# Changing a minibinder against Bacteriovorax glyoxalase

The target is a glyoxalase from Bacteriovorax, or possibly one domain of it.

Target sequence: MDTEVNAIPKGLRTVTPYIIVSDPKKALDFYEKALGAKIISKVEIQQGQIAHAEFKVGDSIIMMAGDDPGMHLSPQTGEYRSVSFMVYVPDVDAAAEKAMAAGMKMVKEVRDQFYGDRTGTFEDPFGHIWTLGTHIEDLTPDEIKERAQRVYS

Starting binder sequence: GIDDPDADGRYTVELPLGGPPESGRRLKITVFDDNLAAAKKLLRQSEEFLEERGIDPDDSTPETLRAFIRSVPMLPSDRRGLEQAARILARQ

Here is the predicted structure of the unmutated complex.
């Protein structure tokens, strides 16, 4: 029944990212190319200025808006971030190639991590940080601990 | 108005809010079919809001949009979008 309200809207998760970018129209085109994003909804002014958008990467929805002085501002490239995104994909090597071809800058090269993921880290042109990864090994906590001791010894 | 869906199956609904059509301030909401009913309802509510207050759509202003947002229930995504649009228009 449409009169019954779900506390967490259908298709969203309890925590849903809301990113700020300097140019939302360019950002949507970029995320489509870089991450295979699909636009779910947008609200725009008739001149094509996007006030708010929601897009899906895999099974996850990300919300987005432009700069709003006095409330939130987009990050600048090359600065530290307190938040980054981990994106699990079937083939991180193919995904990294696609992301870089679209304009992401590699921060850490793709490699196998001791904890069973193959990951690489990238900065997008709007200042957001993305770690792309593929889970390649199911390891027990003890196996991870043993590997960690060798890496840090 | 409401257009045919685009190549990805999305519909665009234009609201008579934010300013006259020649100002470039009218708002568009783009959604998939499963949210089209909510977007159509919001369009109808905006028309009713203007009529009840005697506001010609061609005379609507950014303040008209803010008053609408304050007085009408809507989906959270629409509210977030309309609130942000109102802030953008106010800066112009």

Every structure and binding outcome here comes from a computed prediction, and none is measured.

## K28L

How does K28L, in the binder's second strand, compare with the starting design, our first reference?

Result: The change is predicted to boost binding. Leucine keeps the backbone hydrogen bond that lysine makes with target E44 and adds packing against target E44 and Q46, probably by covering the nonpolar parts of their side chains. Binder G24 also gains a backbone hydrogen bond to target Q47. This mutant becomes the reference.

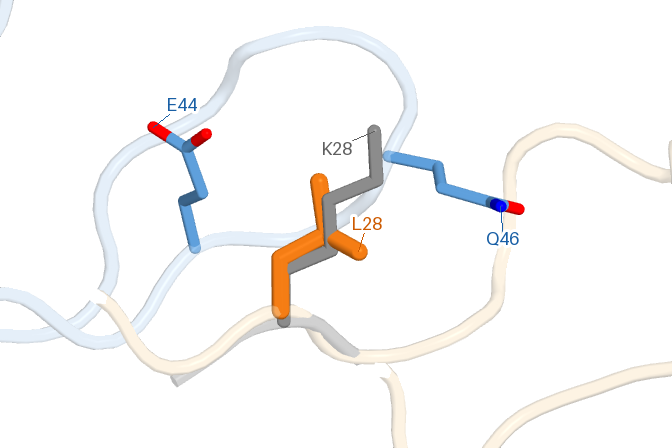
K28L is shown with the old side chain in gray, the new one in orange and target E44 and Q46 in blue. Here and below, any dashes link polar atoms that lie close in one sampled model; some don't hold up in repeat predictions, and the text doesn't count them.

## F32T and L43Q

What happens when the binder takes F32T in a loop and L43Q in its first helix?

Result: Predicted binding stays about the same. Phenylalanine rests against target K38 and I40, while the smaller threonine keeps only I40. Neither residue at binder position 43 makes steady contact. Binder R10 gains a salt bridge to target E32, but binder G24 and R26 lose backbone hydrogen bonds, so gains and losses may cancel. Neither change is kept.

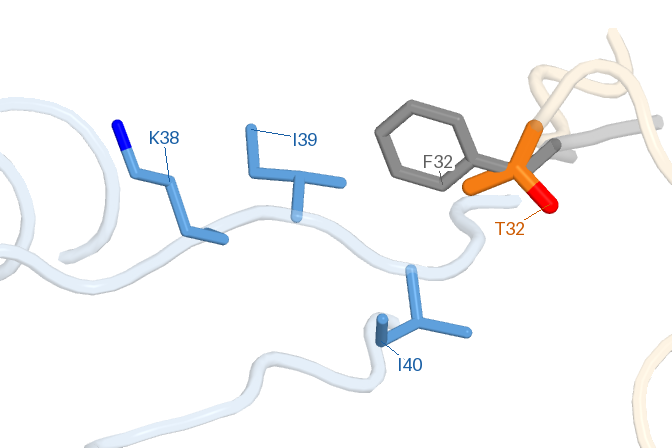
F32T is shown beside target K38, I39 and I40.

## E14I, R26H, Q84K and A85F

How does the binder fare with E14I in its first strand, R26H in a loop, and Q84K and A85F in its third helix?

Result: Together they are predicted to diminish binding greatly, and no reliable complex emerges. In the reference, binder E14 and R26 hydrogen-bond to target Q46, while binder Q84 and A85 lie against target A51 and I45, respectively. Lost bonds or crowding by phenylalanine could be responsible, but no single change can be blamed. The reference stands.

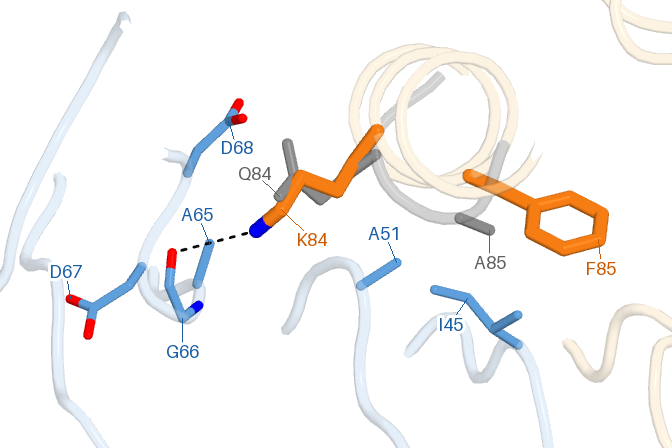
Q84K and A85F are shown with target residues including I45, A51 and D68.

## R25E, L28T, I29L and L89H

What follows from combining R25E in a loop, L28T and I29L in the second strand, and L89H in the third helix?

Result: This mutant is predicted to diminish binding. Binder T28 keeps the backbone bond to target E44 but loses leucine's packing, and H89 only grazes target I45, which L89 covers. Binder position 25 stays marginal, while L29 gains contact with target V43. The lost nonpolar packing plausibly outweighs that gain, and the set is dropped.

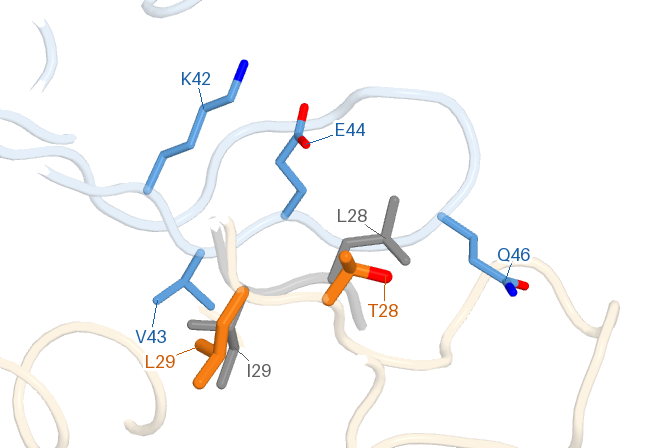
L28T and I29L are shown with target K42, V43, E44 and Q46.

## R25I

What does the loop change R25I do alone?

Result: It is predicted to diminish binding. Arginine only brushes target I45, Q46 and Q47, whereas isoleucine settles against I45. However, binder G24 loses its backbone bond to target Q47, and L28 loses contact with target Q46. In this setting, the new contact may not repay the disturbance nearby. The reference is unchanged.

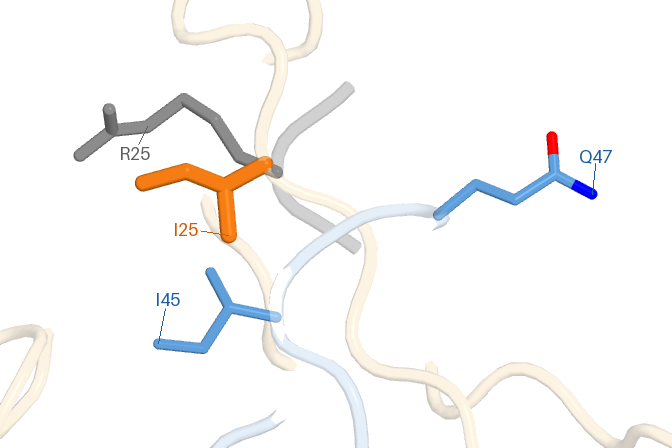
R25I is shown near target I45 and Q47.

## R25Q, I29V, F32T and Q84A

What comes of the loop changes R25Q and F32T, together with I29V in the second strand and Q84A in the third helix?

Result: The combination is predicted to boost binding. Binder T32 gives up phenylalanine's contact with target K38, stays against I40 and adds a backbone hydrogen bond to it, which appears to extend the strand pairing. Binder A84 preserves glutamine's contact with target A51, while positions 25 and 29 remain peripheral. Binder R10 gains a salt bridge to target E32 and packing against I39.

Credit cannot go to one change, especially as F32T brings no predicted gain when paired with L43Q. All four enter the reference.

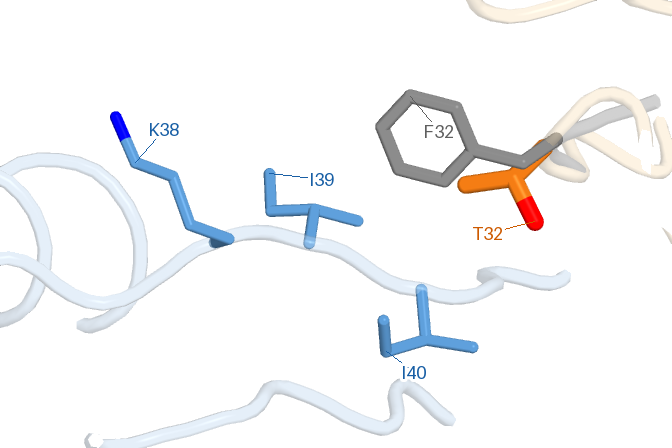
F32T is shown with target K38, I39 and I40.

## L27R

What is the effect of L27R, just before the binder's second strand?

Result: The change is predicted to diminish binding sharply, leaving no trustworthy bound arrangement. Leucine sits against the hydrophobic target I45, and a long, charged arginine is probably a poor fit there. Leucine stays.

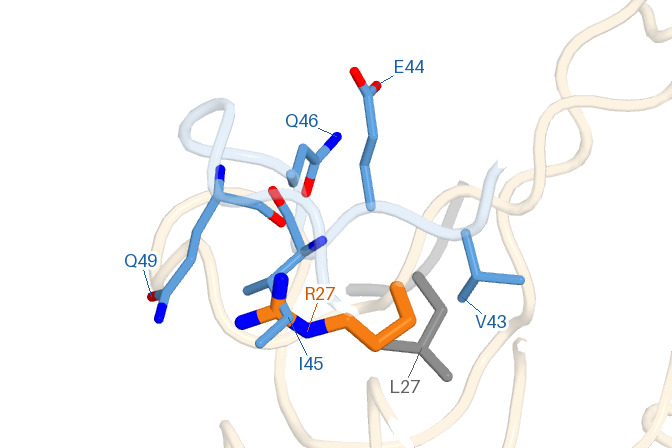
L27R is laid onto the earlier design's pose, with target residues including V43, I45 and Q46.

## L89K

How does L89K, in the third helix, affect the binder?

Result: Predicted binding is essentially unchanged. Lysine still lies against target I45, presumably using its hydrocarbon stem much as leucine uses its side chain. Nearby contacts shuffle: binder R26 moves its backbone bond from target Q46 to I45, and L27 loses contact with I45. The change is not adopted.

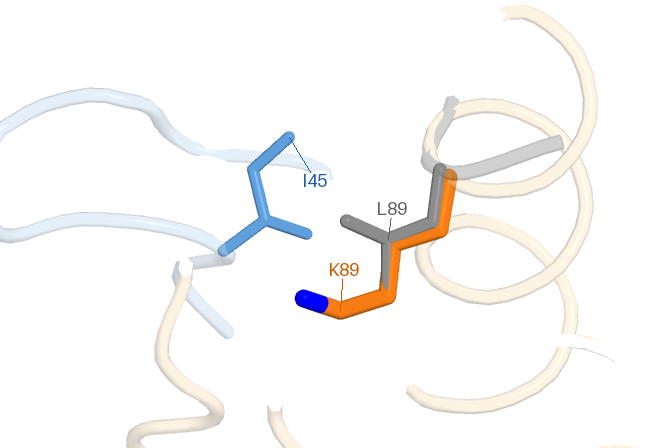
L89K is shown next to target I45.

## R26E

What happens with R26E in the loop before the second strand?

Result: A steep loss of binding is predicted, and the binder finds no dependable placement. Arginine rests against target Q46 and shares a backbone hydrogen bond with it. Glutamate could in principle make that bond too, so the contacts do not fully explain the loss. Arginine may help shape the loop. The reference keeps R26.

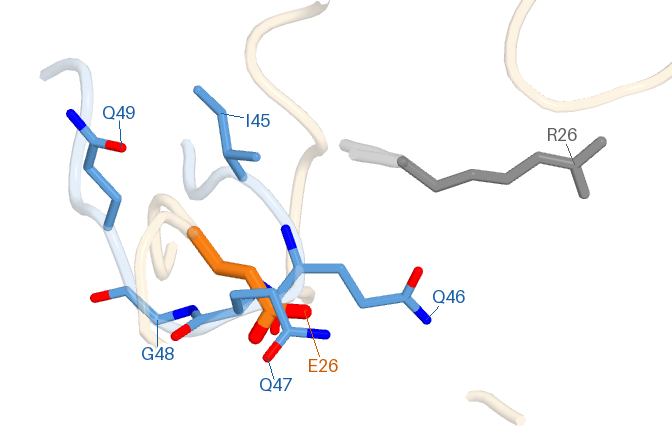
R26E is laid onto the earlier design's pose, with target residues including I45, Q46 and Q47.

## T32F and L89N

What if the loop change T32F is paired with L89N in the third helix?

Result: The pair is predicted to diminish binding greatly. Phenylalanine still touches target I40 but lacks threonine's backbone bond to it. The short, polar asparagine hardly reaches target I45, and binder L27 loses that contact as well. Both ends of the paired strand seem to suffer, though the effects cannot be separated. Neither change is kept.

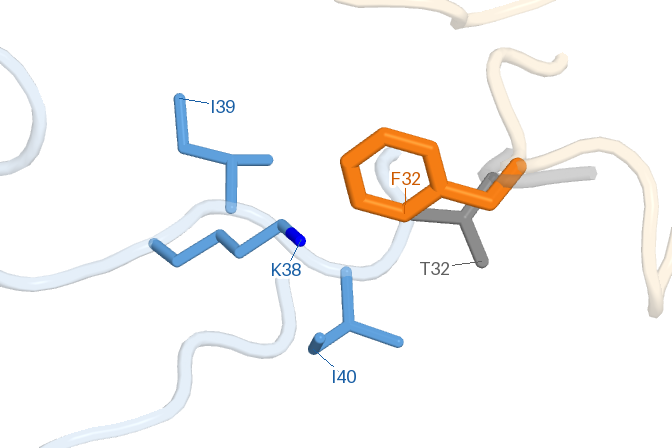
T32F is shown beside target K38, I39 and I40.

## Q25I and I69V

How does the binder respond to Q25I in a loop and I69V in its second helix?

Result: These changes are predicted to boost binding. Glutamine skims target I45 and Q46, isoleucine skims only I45, and binder position 69 has no steady contact before or after. The main differences lie elsewhere: binder R26 adds a backbone bond to target I45, L28 shifts from target Q46 to Q47, and V29 meets target V43. Binder G24 loses its bond to target Q47, and L82 leaves target V43.

A better seated strand may explain the gain. Since R25I alone is predicted to diminish binding in an earlier reference, isoleucine's value may depend on its surroundings, or I69V may be responsible. This mutant becomes the reference.

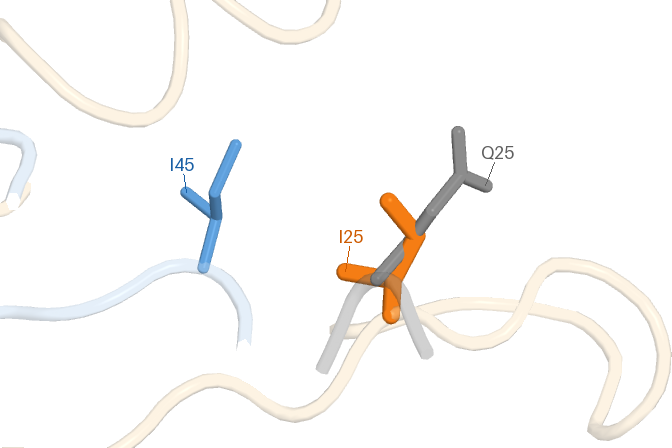
Q25I is shown near target I45.

## I88F

What does I88F do in the third helix?

Result: It is predicted to diminish binding. Isoleucine fits against target I45 and A51, while phenylalanine keeps I45 but trades A51 for the polar Q49. The ring probably suits this small hydrophobic patch less well than a branched side chain. Isoleucine is retained.

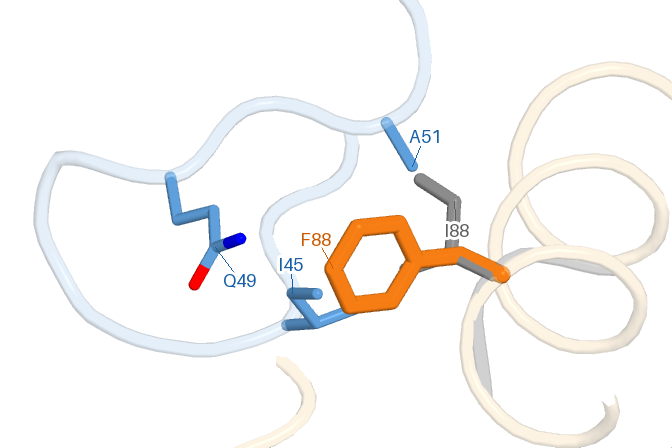
I88F is shown with target I45, Q49 and A51.

## R80I

How does the binder fare with R80I, also in the third helix?

Result: Predicted binding holds roughly level. Arginine lies against target H52 and M63 and forms a salt bridge with E54. Isoleucine forfeits the bridge, keeps the packing and adds target Y18, so nonpolar contact may compensate for the lost charge pair. The reference keeps R80.

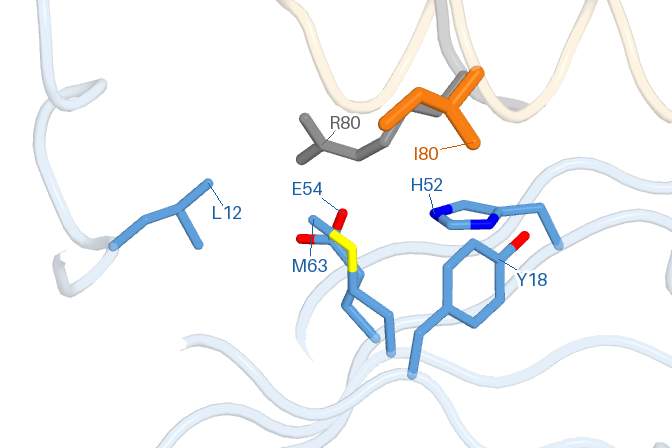
R80I is shown among target L12, Y18, H52, E54 and M63.

## A37P

What follows from A37P in the first helix?

Result: The prediction shows no clear change in binding. Neither alanine nor proline makes steady contact with the target. Binder R87 picks up target M71, with no evident benefit. The change is left out.

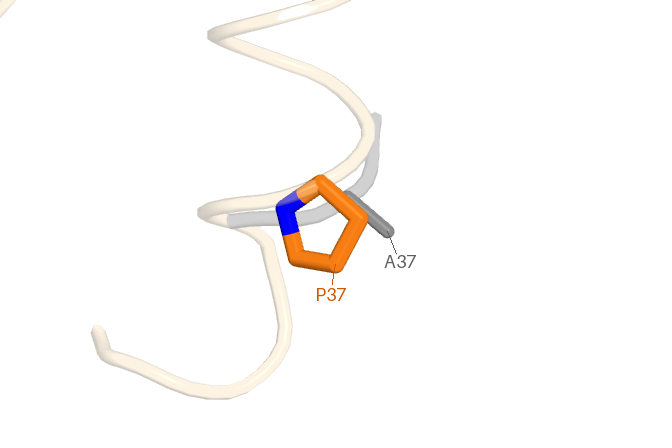
A37P is shown, with no target residue close enough to draw.

## D8E

What is the effect of the loop change D8E?

Result: Binding is predicted to stay much as it is. Glutamate lengthens the side chain and keeps the negative charge, and neither version engages the target steadily. D8 remains.

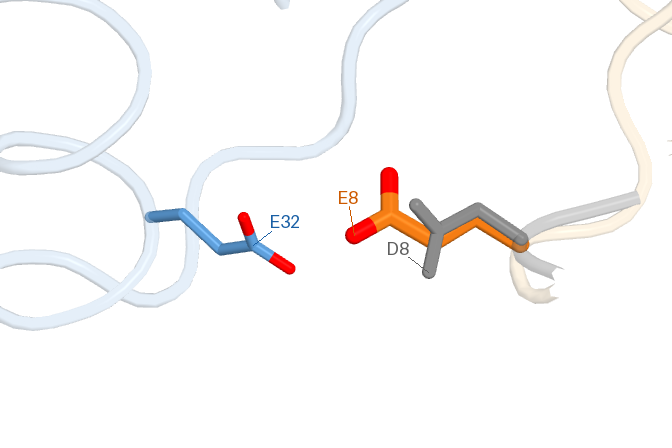
D8E is shown with target E32.

## A37P and V72T

What happens when A37P in the first helix comes with V72T in a loop?

Result: The pair leaves predicted binding about even. Neither binder position has a lasting target contact before or after, which probably explains the small effect. The reference stands.

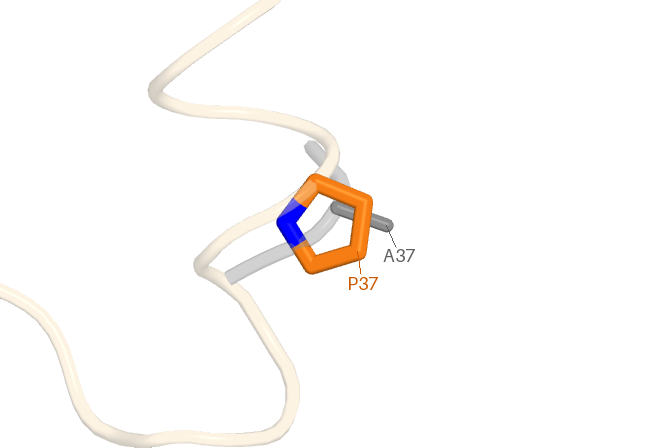
A37P is shown without target residues, as none lies near enough.

## R26A and A85R

What comes of combining the loop change R26A with A85R in the third helix?

Result: The mutant is predicted to diminish binding severely, and no credible complex forms. In the reference, binder R26 makes backbone bonds with target I45 and Q46, and A85 lightly contacts target V43, I45 and A51. Alanine may unsettle the loop, arginine may crowd that hydrophobic patch, or both. Neither is carried forward.

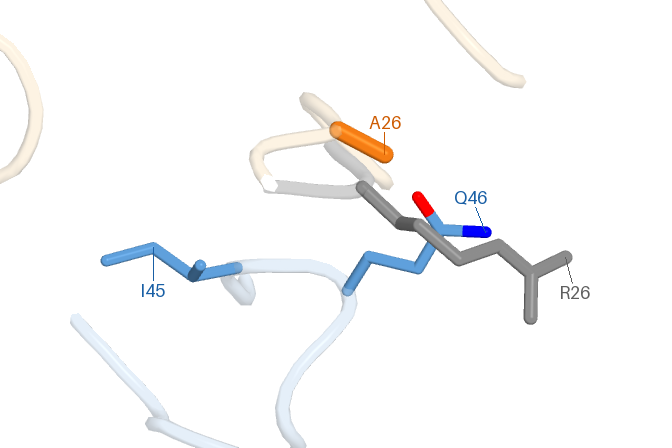
R26A is shown beside target I45 and Q46.

## What this target wants from a binder

The best design carries R25I, K28L, I29V, F32T, I69V and Q84A. It is predicted to bind far better than the start, with a confidently modelled interface.

Final binder sequence: GIDDPDADGRYTVELPLGGPPESGIRLLVTVTDDNLAAAKKLLRQSEEFLEERGIDPDDSTPETLRAFVRSVPMLPSDRRGLEAAARILARQ

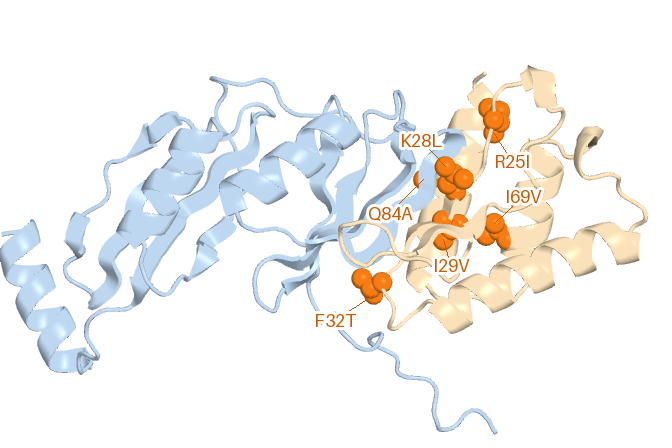
The final complex shows the target in pale blue, the binder in pale orange and the side chains that differ from the start as orange spheres.

The predictions favor a binder that pairs with the target strand running from I40 to Q46, through backbone hydrogen bonds from binder R26, L28, T30 and T32. Leucine is preferred over lysine at binder position 28. Threonine at 32 accompanies the added bond to target I40, though its benefit is never isolated.

They also favor aliphatic cover for target V43, I45 and A51, supplied by binder L27, V29, A84, I88 and L89. Lysine is tolerated at 89, whereas mutants with histidine or asparagine there lose packing and fare worse. Around this core, binder R87 and R91 form salt bridges with target D68, R10 with target E32, and R80 with target E54, although isoleucine serves about as well at 80.

The predictions argue against arginine at binder position 27, phenylalanine at 88 and replacing R26, especially with glutamate. Bulky residues at 85 are suspect too, but appear only alongside changes to R26.